Mutating a minibinder against an RBP11-like protein

The target is the DNA-directed RNA polymerase RBP11-like dimerisation domain-containing protein from Opisthokonta, or possibly one domain of it.

Target sequence: MTMNNDELREEFPRLKRVNEYQVSIGNEDHTLMNILRYSINKKCEDVEYCGYTIPHPSEQISLFNVQFRESYKQNSENVYAALIEGLEGVEMIGKRLLEEIENFNK

Starting binder sequence: MKSEKEKKEEVKKRLEKVLKALRKILEALKKNKGKSAEEILEAISGRDFDDLMPEFFKAIMELMKKEQ

Structure prediction before any mutation:
């Protein structure tokens, strides 16, 4: 009896391309999406609008939009780049915060 | 040099890292006996953090409430 190793590798979160300005992010709610939206709007100078919707609140699926200024190419590659930059900002603050909390506990 | 596919995989990887970091923060706040999460976050809020920090604190407090 042999288990399929590829079936054991799929993890959260689910990320799917929807179109040139939109991605679907699974298992997320308003809390994380608000942080990510704010980070992208704050740090990505080429982004004109970043927002999200949760079409079916019970399903925990977010449709995340990134629209660039006219001078910047609007495609999925650049949407992913903006997501990377935004997530990096959240990651750095979270890491700093965890360090401060752990030091506080000592 | 990064293709669309490589960037997509990097997004997934960083999203996982952020989710792990959030969970670690929540666990660290719960382990601190004698002080509430609000007290700890308020005590460290005056430090030199990024402008993103107020929204991050707000998010952490929301997540703490959901786990209660």
């Amino acid at each position: 009896m042999t288990m399929n190793n590829d079936e054991l590798r799929e993890e959260f979160p689910r990320l799917k391309r929807v179109n040139e300005y939109q991605v679907s992010i699974g298992n997320e709610d308003h809390t994380l999406m608000n942080i990510l939206r704010y980070s992208i709007n704050k740090k990505c100078e080429d982004v004109e609008y970043c927002g999200y919707t949760i079409p079916h609140p019970s399903e925990q699926i977010s449709l995340f939009n990134v629209q660039f200024r006219e001078s910047y190419k609007q495609n999925s590659e650049n949407v992913y780049a903006a997501l990377i930059e935004g997530l990096e900002g959240v990651e750095m603050i979270g890491k700093r915060l965890l360090e401060e909390i752990e030091n506080f506990n000592k | 040099m990064k293709s669309e596919k490589e960037k997509k995989e990097e997004v997934k990887k960083r999203l996982e890292k952020v989710l792990k970091a959030l969970r670690k923060i929540l666990e660290a706040l719960k382990k601190n006996k004698g002080k509430s999460a609000e007290e700890i976050l308020e005590a460290i809020s005056g430090r030199d953090f990024d402008d993103l920090m107020p929204e991050f604190f707000k998010a952490i407090m929301e997540l703490m409430k959901k786990e209660q």

All structures and binding changes here are computed predictions, not measurements.

Up, down or flat: where does predicted binding go after R14I+A28I+I44K? In the starting binder, our first reference, R14 touches target I84, L87 and E88 and forms a salt bridge with target E91. Binder A28 hydrogen-bonds through its backbone to target N105, and binder I44 rests on target L97 and E100.

Result: Far down, with no reliable placement on the target. Lysine may be a poor neighbour for hydrophobic target L97, but no mutation can be singled out. The reference stays until a mutant improves on it.

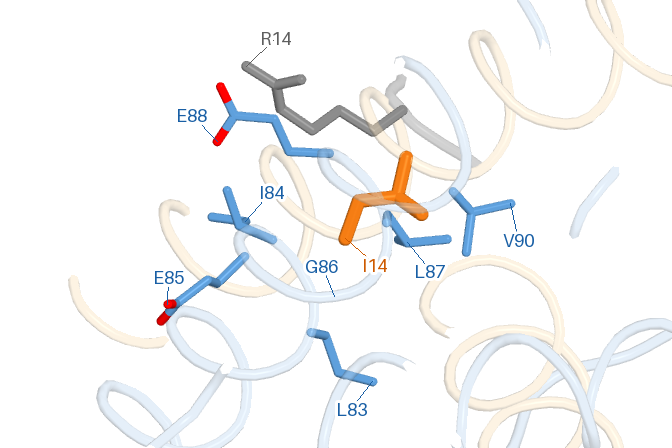
R14I overlaid on the earlier pose near target I84, L87 and E88, with the old side chain gray, the new one orange and target residues blue. In every panel, a dashed line is a polar contact in that particular model; the text counts only contacts that most of the models share.

Is K2R+F49S+F57M bad news for binding? Binder K2 grazes target E77, binder F49 lies against target R96 and E100, and binder F57 meets target L97.

Result: Yes, predicted binding suffers badly, and no dependable pose emerges. Removing both aromatic rings may weaken the interface or the binder's own fold.

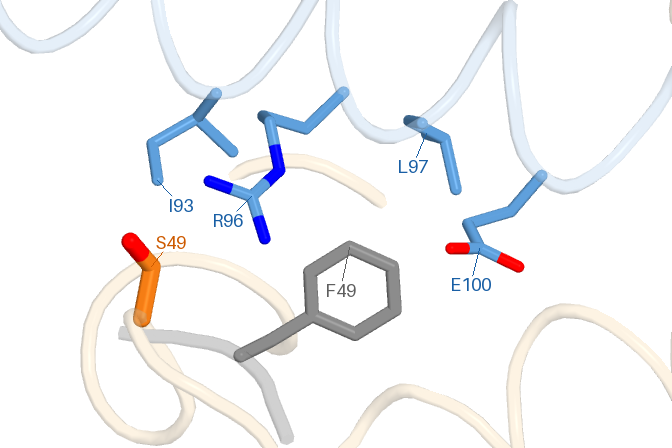
F49S beside target I93, R96, L97 and E100.

What consequence does L19V+R47M+F49L have for binding? Binder L19 touches target E28 and L32, binder R47 pairs with target E100, and binder F49 covers target R96 and E100.

Result: Predicted binding becomes weaker. Binder V19 and L49 scarcely reach the target, while binder M47 keeps its contact without the salt bridge. Looser packing and the lost charge pair probably share the blame.

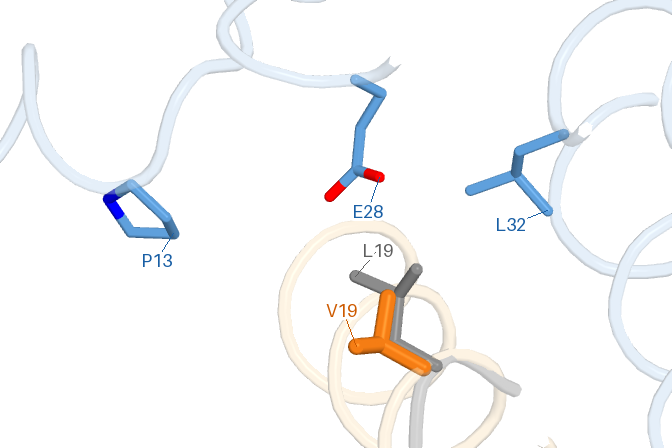
L19V beside target P13, E28 and L32.

Can I order E16D+A21I+D48I without worrying about losing binding? Binder E16 touches target F12, binder A21 has no steady partner, and binder loop residue D48 makes a backbone hydrogen bond to target R96.

Result: Yes, binding is predicted to improve, and this mutant becomes the reference. Binder D16 forms a salt bridge with target R14, binder I21 reaches target E91, G94 and K95, and binder I48 covers target R96, L97 and E100, taking over from binder F49. The isoleucines plausibly fill space along the target helix, though the credit cannot be divided.

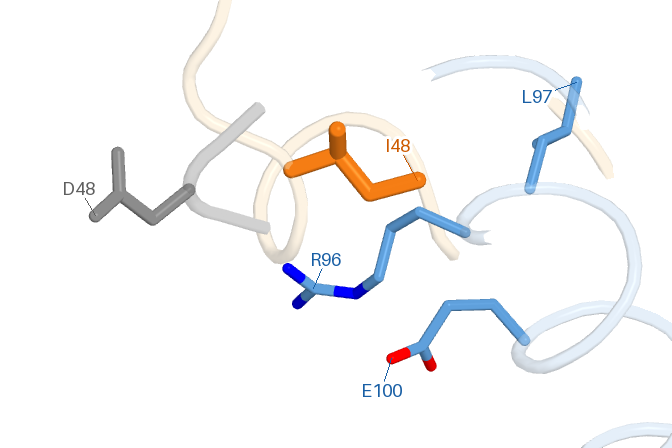
D48I beside target R96, L97 and E100.

Is binding up, down or flat after K7E+R14I+V18E? Binder K7 pairs with target E77 and touches target Y80, A81 and I84. Binder R14 now bridges to target E88 and E91, and binder V18 sits against target V90 and E91.

Result: Far down in the prediction, with no trustworthy pose. Each mutation makes the binder's first helix more negative opposite target glutamates, so repulsion is a likely cause.

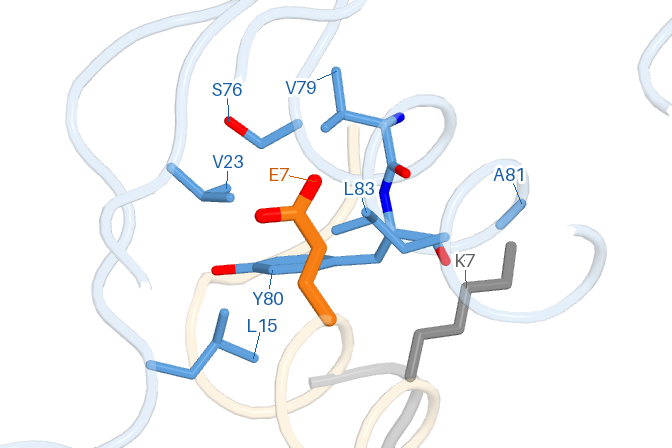
K7E overlaid on the earlier pose near target S76, Y80 and A81.

Does V11W+L15Y+I40L spell trouble for binding? Binder V11 nestles among target L15, Y80, L83 and I84, binder L15 touches target L87, and binder I40 meets target F104.

Result: No, the predicted effect is about neutral, and the reference stays. Binder W11 touches target L15, I25, L83 and L87, binder Y15 shifts to target P13 and L32, and binder L40 keeps target F104. New packing may offset the loss of binder D16's salt bridge.

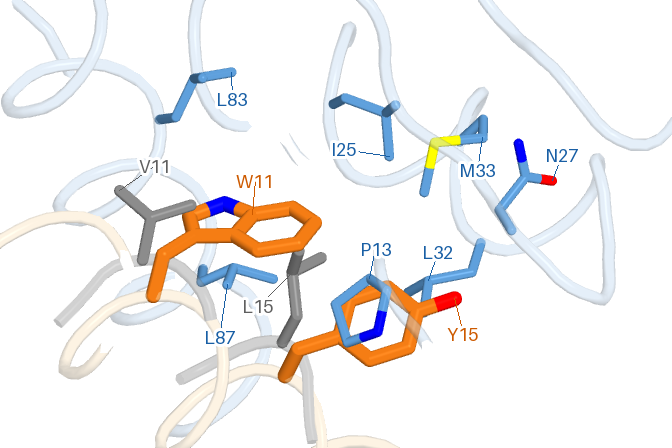
V11W+L15Y among target P13, I25, L32, L83 and L87.

What does E10F do to binding? Binder E10 leans on target I84.

Result: Predicted binding is essentially unchanged. Binder F10 touches the same residue, so the ring apparently finds little extra to grip.

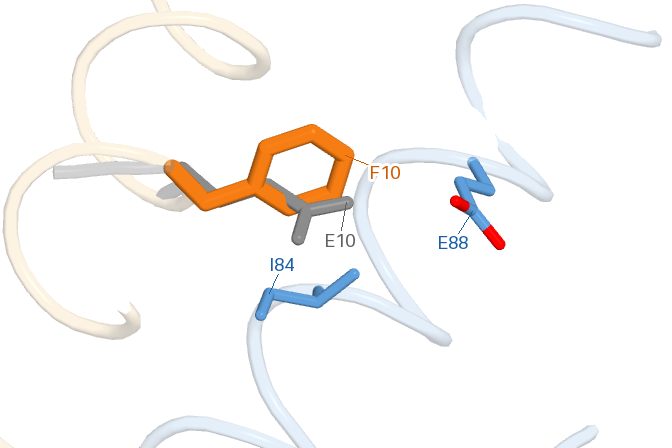
E10F beside target I84 and E88.

Can I order R14N+I21E+E55K and expect to keep binding? Binder R14 pairs with target E88 and E91, binder I21 covers target E91, G94 and K95, and binder E55 touches target Y38.

Result: No, predicted binding drops steeply. The binder adopts a different pose, in which none of the new residues holds a steady contact. Lost salt bridges and a glutamate facing target E91 may disfavor the original arrangement.

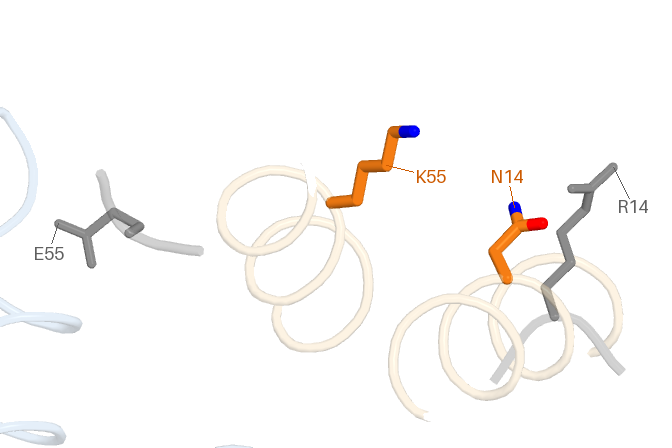
R14N+E55K with the old binder overlaid on the new pose and no target residue near enough to draw.

Up, down or flat after V11I+K17E+M64Q? Binder V11 sits among target L15, Y80, L83 and I84, binder K17 pairs with target E91 but lies near target K95, and binder M64 has no steady partner.

Result: About flat, as modelled. Binder I11 keeps the same neighbours, and binder Q64 stays off the target. Binder E17 loses the salt bridge but also the like-charge encounter with target K95, effects that may cancel.

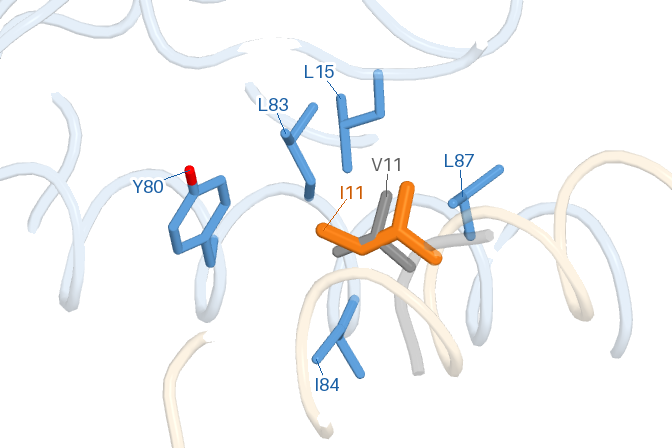
V11I among target L15, Y80, L83, I84 and L87.

Is K12D bad news for binding? Binder K12, on the first helix, rests against target L15.

Result: No, good news: predicted binding rises, and K12D joins the reference. Binder D12 gains a salt bridge and a backbone hydrogen bond with target R14. This mutation comes alone and earns the credit, probably because an acid suits the neighbouring arginine better than lysine does.

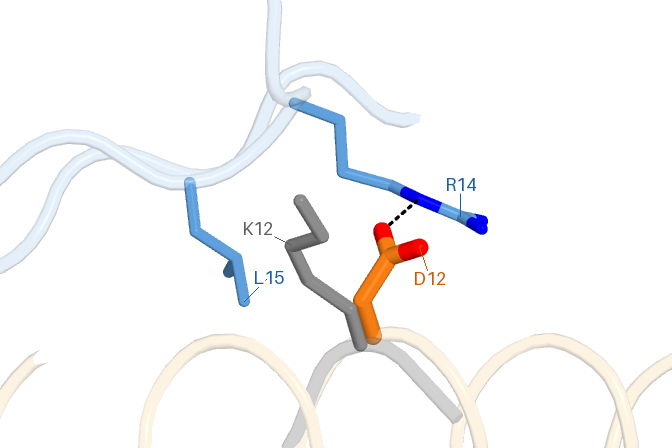
K12D beside target R14 and L15.

What consequence does R14L+L19K+I44V have? In this reference, binder R14 touches target I84 and L87 and pairs with target E91. Binder L19 meets target L32, and binder I44 touches target L97, E100, I101 and F104.

Result: Predicted binding becomes stronger, and all these mutations enter the reference. Binder L14 lies on target I84, L87 and E88, binder K19 adds a salt bridge to target E28 despite nearby target R14, and binder V44 retains target E100 and F104. Leucine's hydrophobic fit and the new charge pair may outweigh the lost bridge, but neither is tested alone.

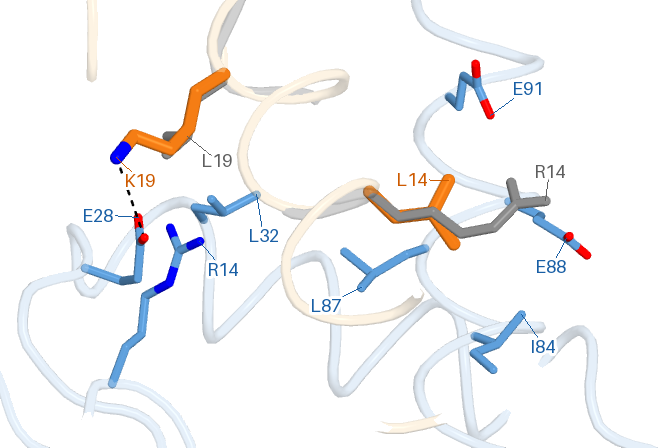
R14L+L19K among target R14, E28, L32, I84, L87 and E88.

Can I order K8E without risking binding? Binder K8 touches target L15 and Y80 and hydrogen-bonds to that leucine's backbone.

Result: Yes, binding is expected to hold steady, so the reference stays. Binder E8 keeps both neighbours and hydrogen-bonds to target Y80 instead, apparently an even trade.

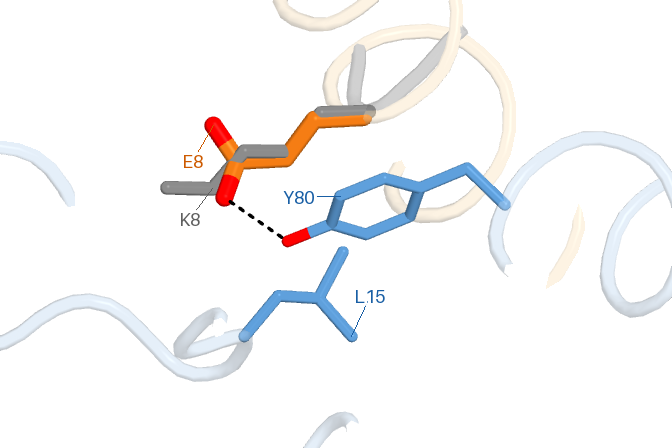
K8E beside target L15 and Y80.

Does binding go up, go down or stay flat with L14M+I40W+E62L? Binder L14 touches target I84, L87 and E88, binder I40 meets target I101 and F104, and binder E62 hydrogen-bonds to target T31.

Result: Far down, by prediction. Binder M14 loses target I84, binder W40 exchanges target I101 for N105, and binder L62 lets go of the target. Both poorer hydrophobic fit and the missing hydrogen bond could contribute.

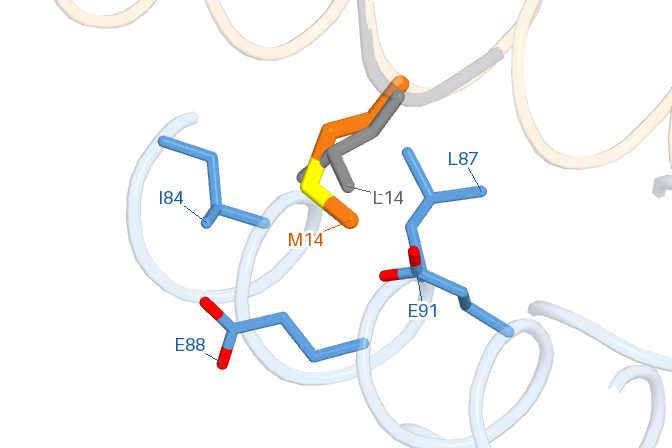
L14M beside target I84, L87, E88 and E91.

Frankly, is I21L+I25F+E55A bad news? Binder I21 covers target E91, G94 and K95, binder I25 covers target G94, L97 and L98, and binder E55 touches target I35 and Y38.

Result: Yes, predicted binding suffers greatly. The new residues keep all those partners, so their contacts do not explain the drop. Binder L41 and L52 lose contacts, perhaps because the altered shapes disturb how the helices sit together.

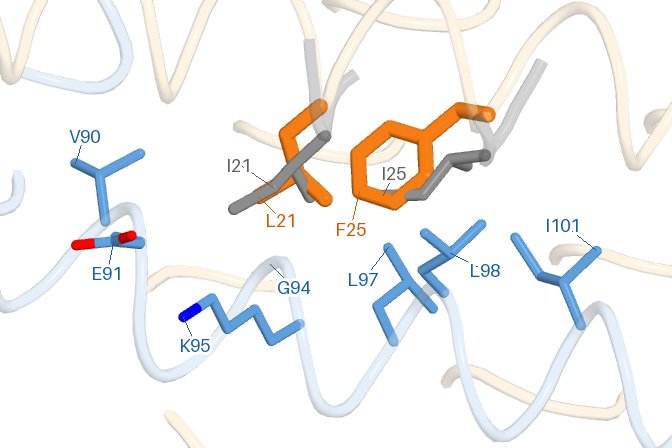
I21L+I25F along target E91, G94, K95, L97 and L98.

How does L14Y+K24L+I40V affect binding? Binder L14 lies on target I84, L87 and E88, binder K24 on target L98, and binder I40 on target I101 and F104.

Result: Modelled binding becomes weaker. Those contacts survive, and binder Y14 even hydrogen-bonds to target E88. Losses at binder E4 and K7 suggest a shift of the first helix, but the cause is uncertain.

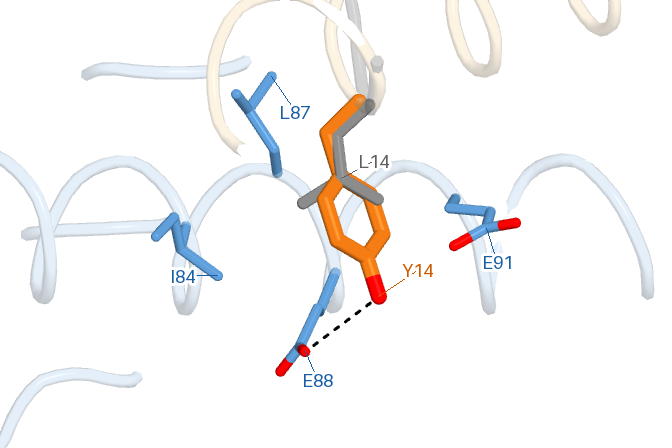
L14Y beside target I84, L87, E88 and E91.

Is D12Y+I25V+K66V safe to order? Binder D12 pairs with target R14, binder I25 touches target G94, L97 and L98, and binder K66 pairs with target D29 and hydrogen-bonds to target T31.

Result: No, binding is expected to drop sharply. Binder Y12 still touches target R14, but the salt bridges from binder positions 12 and 16 vanish. Binder V25 reaches only target L98, and binder V66 has no steady partner. Lost charge pairs and thinner packing probably add up.

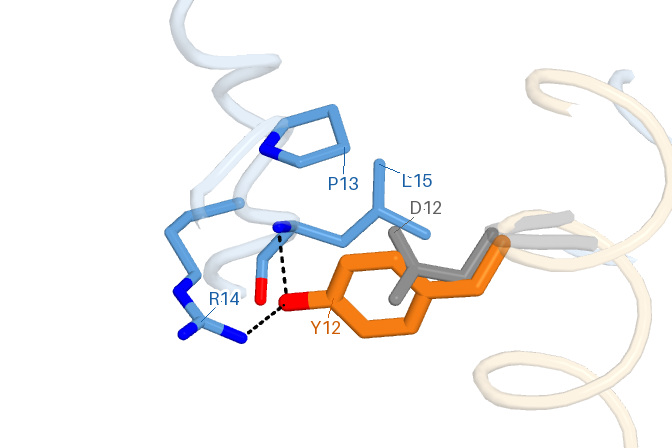
D12Y beside target P13, R14 and L15.

Up, down or flat after M53G? Binder M53, on the third helix, presses against target I93 and L97.

Result: Down, in the model. Binder G53 only grazes target I93. Glycine removes the hydrophobic side chain and may also loosen the helix, and either could explain the loss.

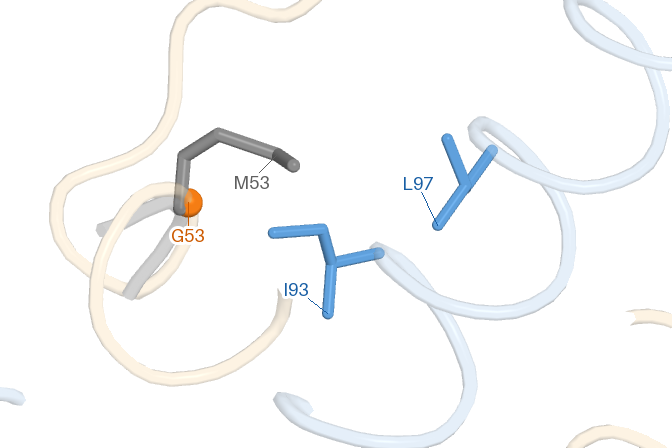
M53G beside target I93 and L97.

Is V18A bad news for binding? Binder V18 sits against target V90 and E91.

Result: Yes, predicted binding suffers. Binder A18 touches target L32 instead, suggesting that alanine is too small to fill valine's place against the target helix.

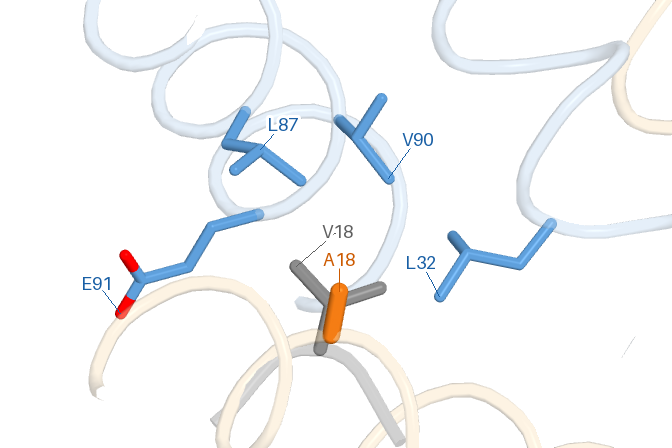
V18A among target L32, L87, V90 and E91.

The best design carries K12D+R14L+E16D+L19K+A21I+I44V+D48I. It has a confidently modelled interface and is predicted to bind far better than the start.

Final binder sequence: MKSEKEKKEEVDKLLDKVKKILRKILEALKKNKGKSAEEILEAVSGRIFDDLMPEFFKAIMELMKKEQ

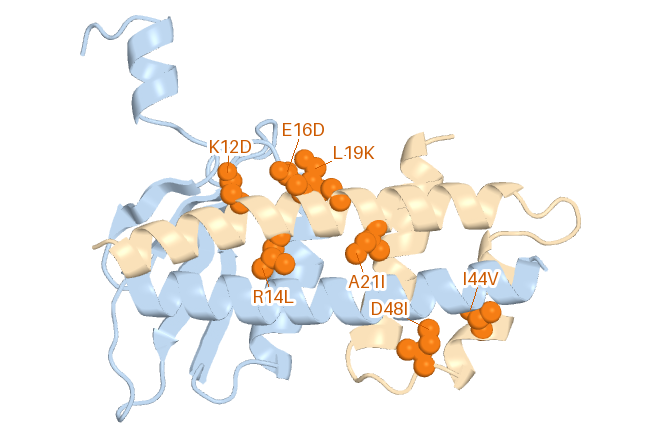
The whole final complex, with the target pale blue, the binder pale orange and side chains that differ from the start as orange spheres.

The predictions favor well-fitted hydrophobic side chains along the target's helical surface from Y80 to F104. Binder V18 and M53 have the clearest support, since trimming either alone weakens predicted binding. Binder L14, I21, I25 and I48 also cover this surface, though their evidence comes from combined mutations. Binder positions 8, 10 and 11 appear more forgiving.

At the target's loops, the predictions favor complementary charges: aspartate at binder position 12, and probably 16, for target R14, and, less certainly, lysines at binder positions 19 and 66 for target E28 and D29. They argue against acids at binder positions 7, 18 and 21, which face target glutamates, and against stripping the polar side chains from binder positions 62 and 66, although these changes appear only in combinations. With the same caution, they favor aliphatic side chains over aromatic rings at binder positions 14 and 25, where shape seems to matter more than bulk.